# Shaping a nanobody against a DUF4160 protein

The target is a DUF4160 domain-containing protein from Pseudomonadota: MTTKYRFREKYRIQLREKDHPPPHVHLTGGGMDVMLSLETVEVMMGKAPPLIIKEALAWVSAHQMQLLEDWKRCYP

The starting binder is a 122-residue nanobody: QVQLQESGGGLVQAGGSLRLSCAVSGSTLDDSIFDWYRQAPGKQRELVASLFSESFTKYADSVKGRFTITRDNAKNTVYLQMNSLKPEDTAVYYCHALTDEDYEGGEAADYWGQGTQVTVSS

Modelled complex:
């Protein structure tokens, strides 16, 4: 797995290789694991504080195309 | 208790520049996401710029390349540098903070300044 973004000391947005479709990344840290859809830029599963979710989704939105390309590379 | 106070508004000719300041008390800048909003008469309030960190900012399409949101940790102040101002930028500008009050329980608090008027003349 590859950390794509790290923020507020302990939170990370991570791409996991050989993960299941649909395309997504993981917001982790503080005991959380939240799945964020790369297609819709929304929370798919999990909970996180509103401030953390807001920053994470904004970052995914700003990097959506690159993240989709990276996810596709992890899927033969 | 977080308090936000805007300053730096005024009258400026089109093509000119202004820098708005948002002085923050009751918290450090690292605990919040800061935004600038604006509201022109007869219009809905709109998001202008967001500061997530010093290296991550977002802007409304109408201000990209002209406005810059920054912060100064030593002064506990957030800024909006506005260049190449247009009459369409005329509005009351509000500083907003989403502050982590209890993010373990899924709670955050919104704080608003009282606003500062920016008027851009032709």

The site centres on a helical stretch of the target, where P50, L51, A58 and W59 offer nonpolar surface around charged K54 and E55, with R8 on a nearby loop. The binder meets it mainly through its three variable loops, CDR1, CDR2 and CDR3. Numbering runs sequentially along each chain, without an antibody scheme, and every replacement is in the binder.

All structures and outcomes here are computed predictions, untested by experiment.

## F to Y at position 56, L to V at position 98

Is it correct to say that Y56 with V98 outperforms the starting design? No, predicted binding is far worse. In CDR2, F56 rests against target E55, A58 and W59, while L98 in CDR3 touches target L51. The variant has no reliable placement. An added hydroxyl may be costly to bury, or shorter valine may leave a gap.

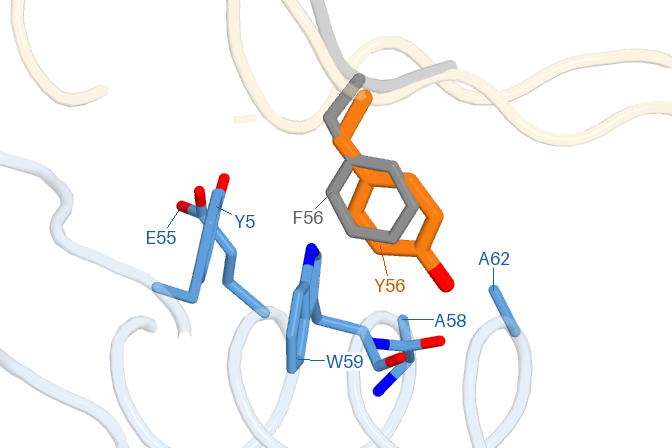
F to Y at position 56, overlaid on the earlier pose near target Y5, E55, A58, W59 and A62, with the old side chain gray, the new orange and target residues blue. Each close-up shows one of several predicted models, with close polar atoms joined by dashes; the text counts only contacts that most of the models share.

## E to G at position 54, G to F at position 106

Is there any binding benefit from G54 with F106? Yes, a predicted benefit, and this becomes the running best. G106 in CDR3 only grazes target P49 and P50, whereas F106 lies against target loop residues K47, A48 and P49. Binder position 54 makes no steady contact either way, but neighbouring S53 now meets target R8 and hydrogen-bonds to target E55. Meanwhile, F52 loses a backbone hydrogen bond to target R8, and F56 loses contact with target E55. Both the new ring and a more flexible CDR2 may contribute.

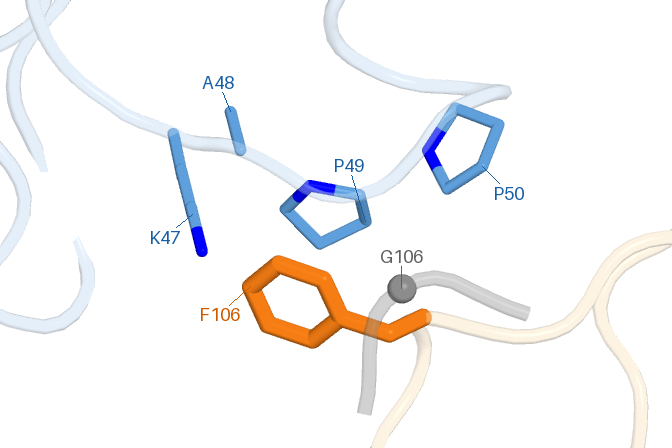
G to F at position 106, beside target K47, A48, P49 and P50.

## S to R at position 53, F to T at position 106

Is R53 with T106 worse than the running best? Yes, predicted binding is far worse. The variant cannot be placed with confidence. Arginine may crowd serine's spot beside target E55 and repel target R8, while threonine offers less surface than phenylalanine to the target loop.

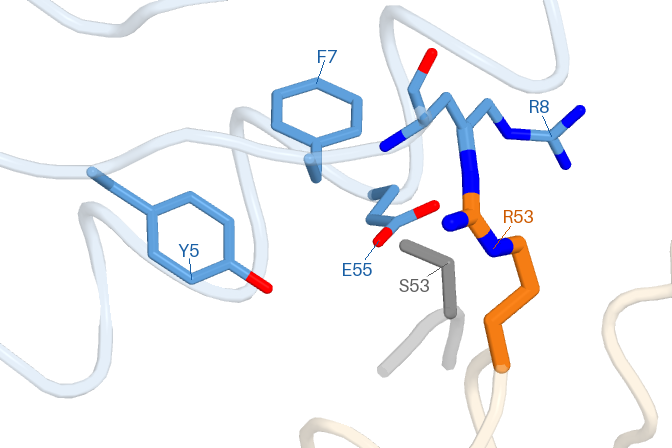
S to R at position 53, near target Y5, F7, R8 and E55.

## I to N at position 33, S to H at position 53

Does N33 with H53 improve binding? No, it is predicted to make binding far worse. I33 in CDR1 sits against target L51, K54 and E55, and no dependable pose survives the replacements. Polar asparagine probably suits that packing poorly, and histidine may be too bulky to reproduce serine's hydrogen bonds.

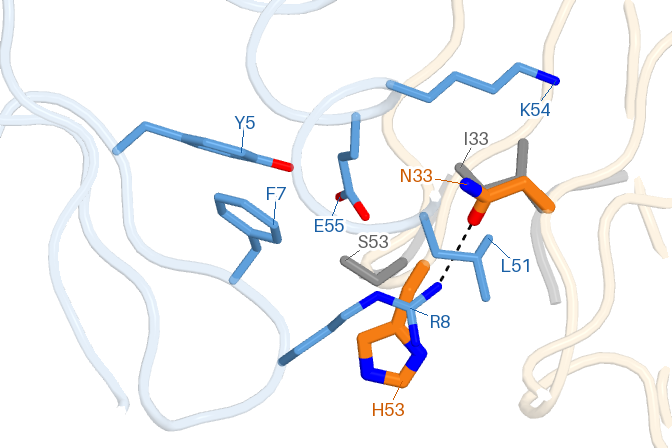
S to H at position 53 and I to N at position 33, near target R8, L51, K54 and E55.

## F to L at position 52

Can we say that L52 outperforms the running best? No, its modelled binding falls far short. F52 in CDR2 covers target E55 and A58, and this replacement alone leaves the pose uncertain. Leucine is also nonpolar, so the ring's size and flat shape probably matter.

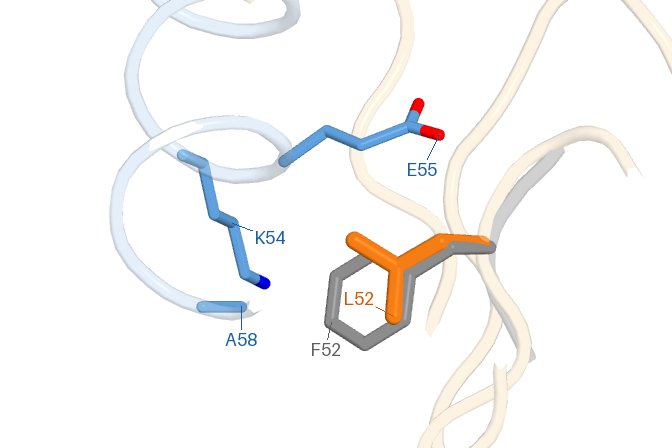
F to L at position 52, beside target K54, E55 and A58.

## F to L at position 56, F to G at position 106

Is anything gained from L56 with G106? No, the pair is a large predicted liability. It removes one ring from target A58, W59 and A62 and another from target K47, A48 and P49. No convincing pose emerges, plausibly because so much packing surface disappears.

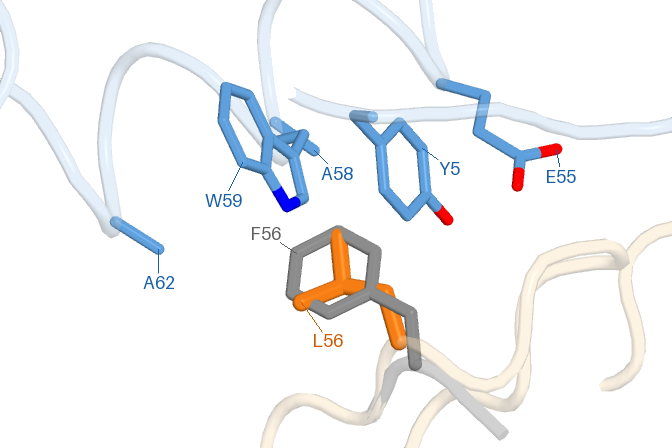
F to L at position 56, near target A58, W59 and A62.

## I to V at position 33, F to Y at position 52

Is V33 with Y52 a poorer binder than the running best? Yes, it is predicted to be worse. Even these conservative replacements leave the placement unresolved. Valine offers one carbon fewer to target L51, K54 and E55, while tyrosine's hydroxyl may fit poorly near target E55 and A58.

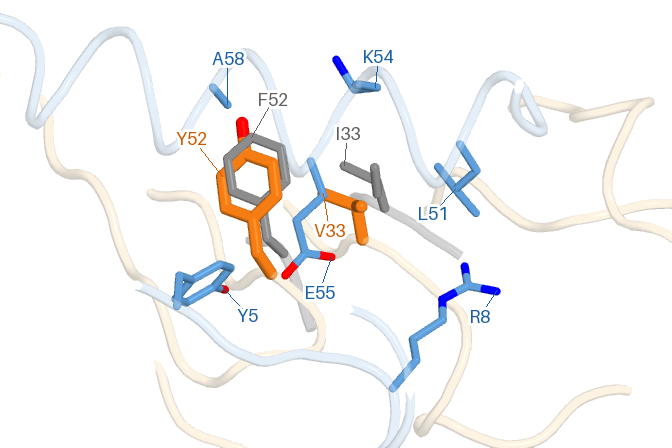
F to Y at position 52 and I to V at position 33, near target L51, K54, E55 and A58.

## S to N at position 53, G to L at position 105

Does N53 with L105 strengthen binding? No, computed binding is worse. The variant has no trustworthy pose. Asparagine may miss serine's hydrogen-bond geometry with target E55. G105 only brushes target P49 and P50, but leucine there could restrict how CDR3 bends.

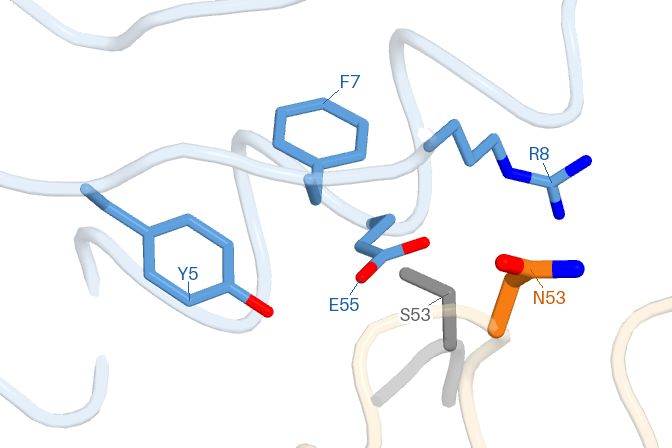
S to N at position 53, near target Y5, F7, R8 and E55.

## D to T at position 31, F to T at position 56

Is it fair to say that T31 with T56 beats the running best? No, predicted binding is far weaker. No reliable pose remains. D31 in CDR1 scarcely reaches target L51, so losing the F56 ring against target A58, W59 and A62 is the likelier cause, though this round does not isolate it.

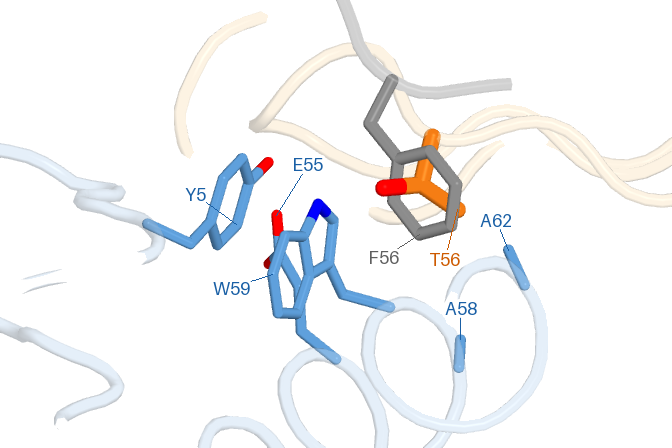
F to T at position 56, near target A58, W59 and A62.

## L to F at position 98

Does F98 bring any binding benefit? Yes, a large predicted one, making this the running best. L98 by now rests only on target K54, whereas F98 spans target P50, L51 and K54. Binder F56 also gains contact with Y5 on a target strand. The salt bridge from binder D35 to target K54 disappears, suggesting that broader nonpolar packing outweighs that charge pair.

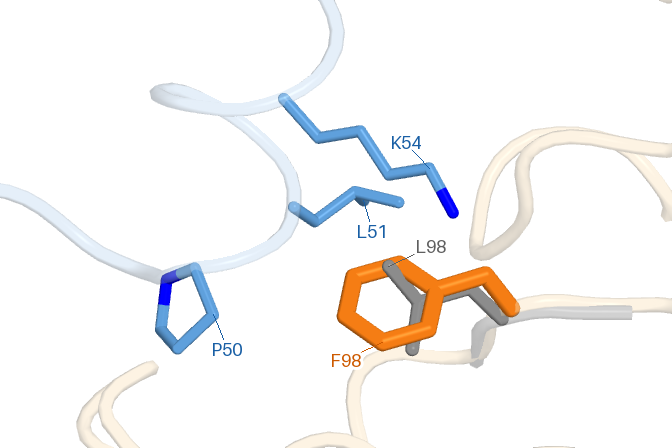
L to F at position 98, beside target P50, L51 and K54.

## K to L at position 58, Y to V at position 103

Is L58 with V103 worse at binding? No, it is predicted to be better, and both carry forward. Binder position 58, in CDR2, goes from grazing target A58 and S61 to grazing target A58 and A62. In CDR3, V103 brushes target P49, where Y103 has no steady contact. Binder D100 gains packing against target L51, while F56 loses target A62. Such light contacts do not clearly explain the gain.

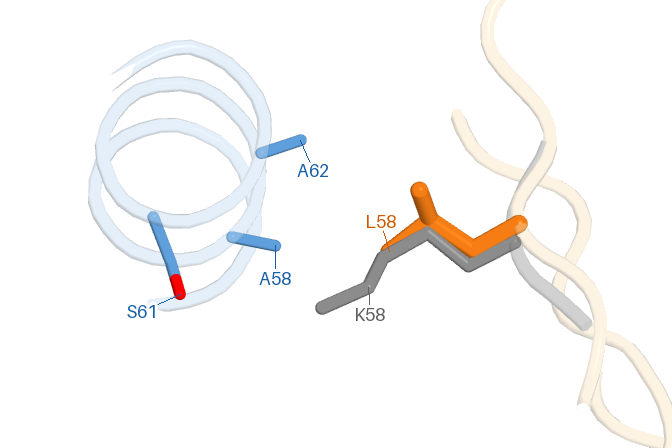
K to L at position 58, near target A58, S61 and A62.

## T to S at position 28

Does S28 improve binding? No, the prediction is roughly neutral, so the running best stands. Neither side chain at this CDR1 position steadily touches the target, which probably makes the lost methyl group unimportant.

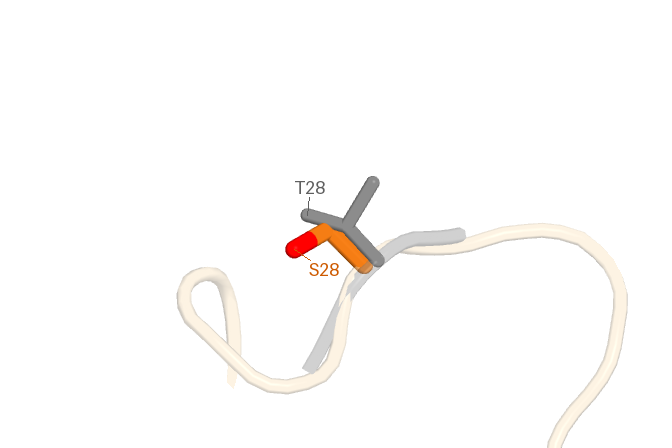
T to S at position 28, with no target residue close enough to draw.

## T to S at position 28, A to S at position 108

Is it correct that S28 with S108 outperforms the running best? No, predicted binding is on par, and neither is kept. Position 28 still lacks steady contact, and S108 in CDR3 meets target P50 just as alanine does. Either small side chain seems adequate.

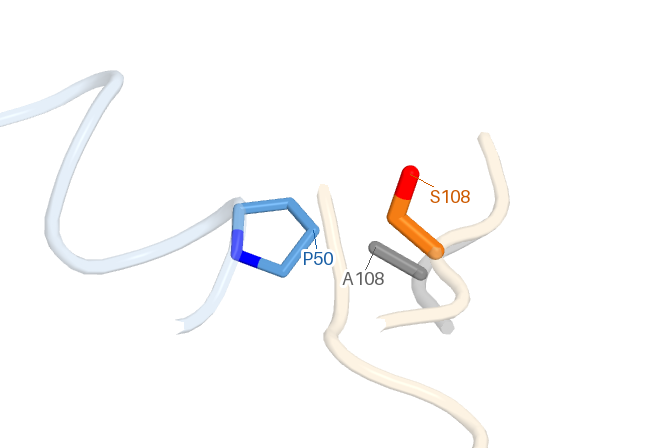
A to S at position 108, beside target P50.

## D to N at position 30

Is there any benefit from N30? None, it is a predicted liability. Both versions of this CDR1 residue make a backbone hydrogen bond with target R8, so the contacts do not explain the decline. Removing a negative charge near arginine may weaken their attraction.

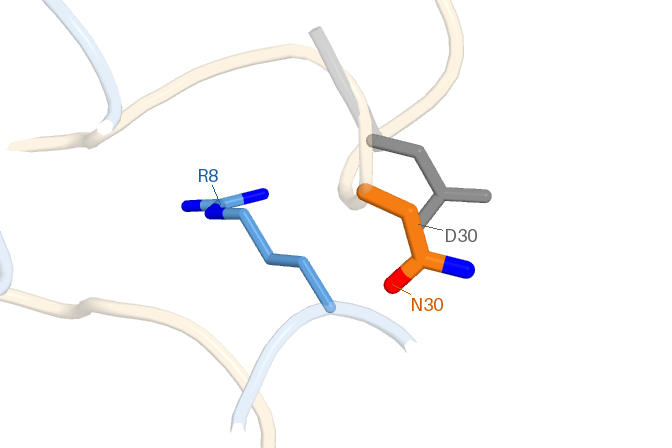
D to N at position 30, beside target R8.

## F to M at position 52, F to T at position 56

Is M52 with T56 worse than the running best? Yes, modelled binding is far worse. The two rings together cover target Y5, E55, A58 and W59, and without them the binder finds no clear placement. Flexible methionine and small threonine probably cannot rebuild that broad surface.

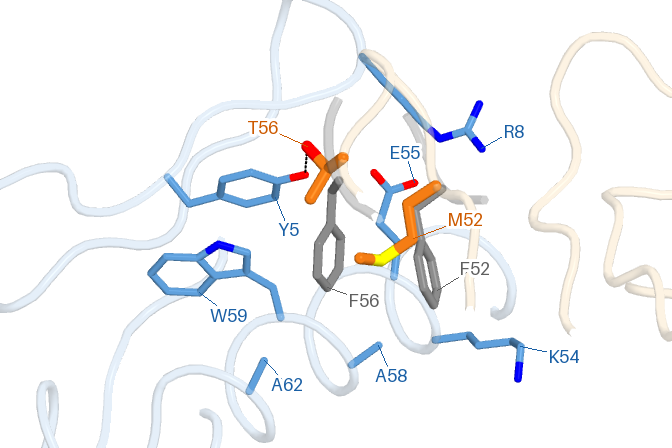
F to T at position 56 and F to M at position 52, near target Y5, E55, A58 and W59.

## F to H at position 52

Does H52 improve binding? No, it is predicted to be far worse. Histidine keeps contact with target E55 but loses target A58. Target R8 also trades its backbone hydrogen bond with binder D30 for a salt bridge with binder D31. A smaller, more polar ring apparently covers this helix poorly.

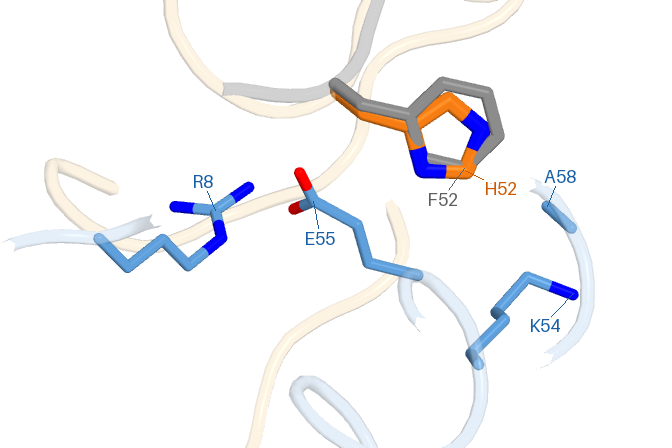
F to H at position 52, near target R8, K54, E55 and A58.

## F to L at position 98, V to Y at position 103

Can we say that restoring L98 and Y103 beats the running best? No, predicted binding is worse. Leucine retains target K54 but gives up target P50 and L51. Y103 loses valine's light touch on target P49, and F106 loses target P50. Although target K54 regains its salt bridge with binder D35 and packing with F52, these apparently fail to compensate.

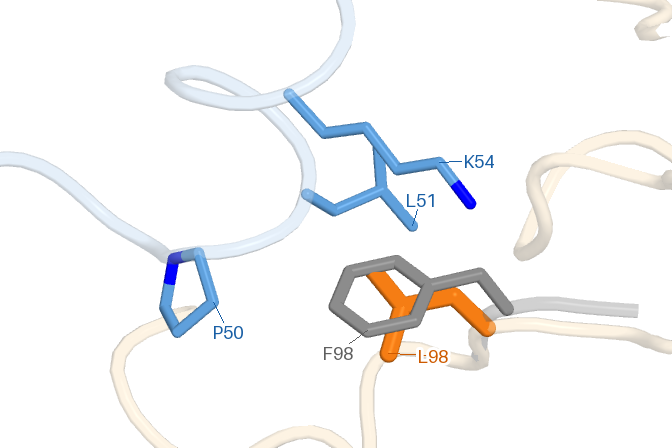
F to L at position 98, beside target P50, L51 and K54.

## S to T at position 32

Does T32 offer any binding advantage? No, it is a predicted setback. S32 in CDR1 makes a backbone hydrogen bond with target R8, whereas threonine merely skims target R8 and L51. Its extra methyl group may nudge the loop out of bonding position.

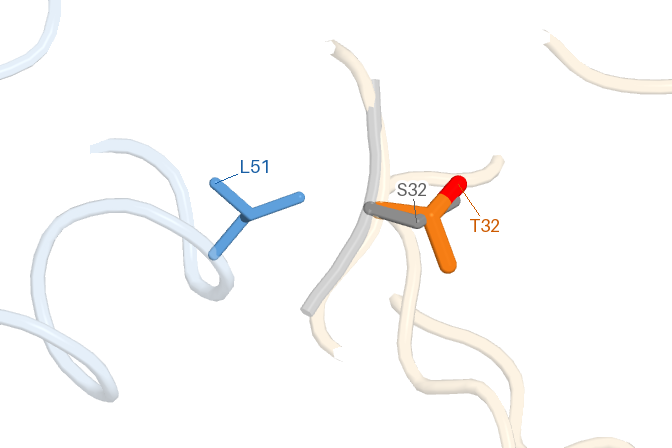
S to T at position 32, near target L51.

## D to N at position 30, E to I at position 101

Is N30 with I101 worse at binding? No, it is predicted to be about equivalent, and the running best stays. N30 loses the backbone hydrogen bond with target R8, while binder D31 gains a salt bridge to that arginine. Since N30 alone is worse, I101 appears to offset it, perhaps indirectly, as this CDR3 position has no steady target contact before or after.

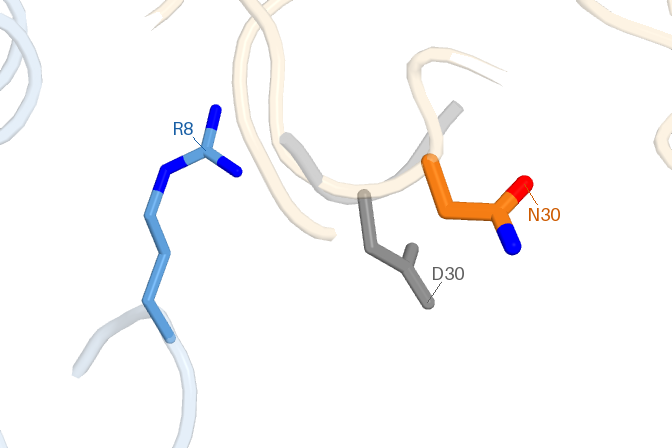
D to N at position 30, near target R8.

## What this target wants from a binder

The overall best design comes from round 11: QVQLQESGGGLVQAGGSLRLSCAVSGSTLDDSIFDWYRQAPGKQRELVASLFSGSFTLYADSVKGRFTITRDNAKNTVYLQMNSLKPEDTAVYYCHAFTDEDVEGFEAADYWGQGTQVTVSS

It carries G54, L58, F98, V103 and F106, has a confidently modelled interface, and is predicted to bind far better than the start.

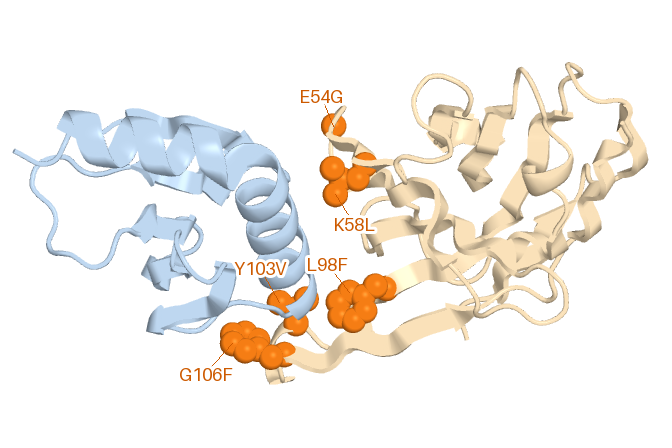
The final complex, with the target pale blue, the binder pale orange and side chains that differ from the start as orange spheres.

The predictions favor broad nonpolar packing from four phenylalanines. F52 covers target E55 and A58, and F56 extends that patch to target Y5 and W59. F98 spans target P50, L51 and K54, while F106 lies along target K47 to P50. Single replacements support F52 and F98 directly, whereas the evidence for F56, F106 and nonpolar I33 comes from pairs.

Beside these rings, the predictions favor small polar residues: S53 hydrogen-bonding to target E55, and S32 and acidic D30 beside target R8. Binder position 108 accepts alanine or serine, and position 28 threonine or serine.

They argue against shrinking the rings or making them more polar, enlarging S32 or S53, and giving up F98's packing to recover a salt bridge with target K54.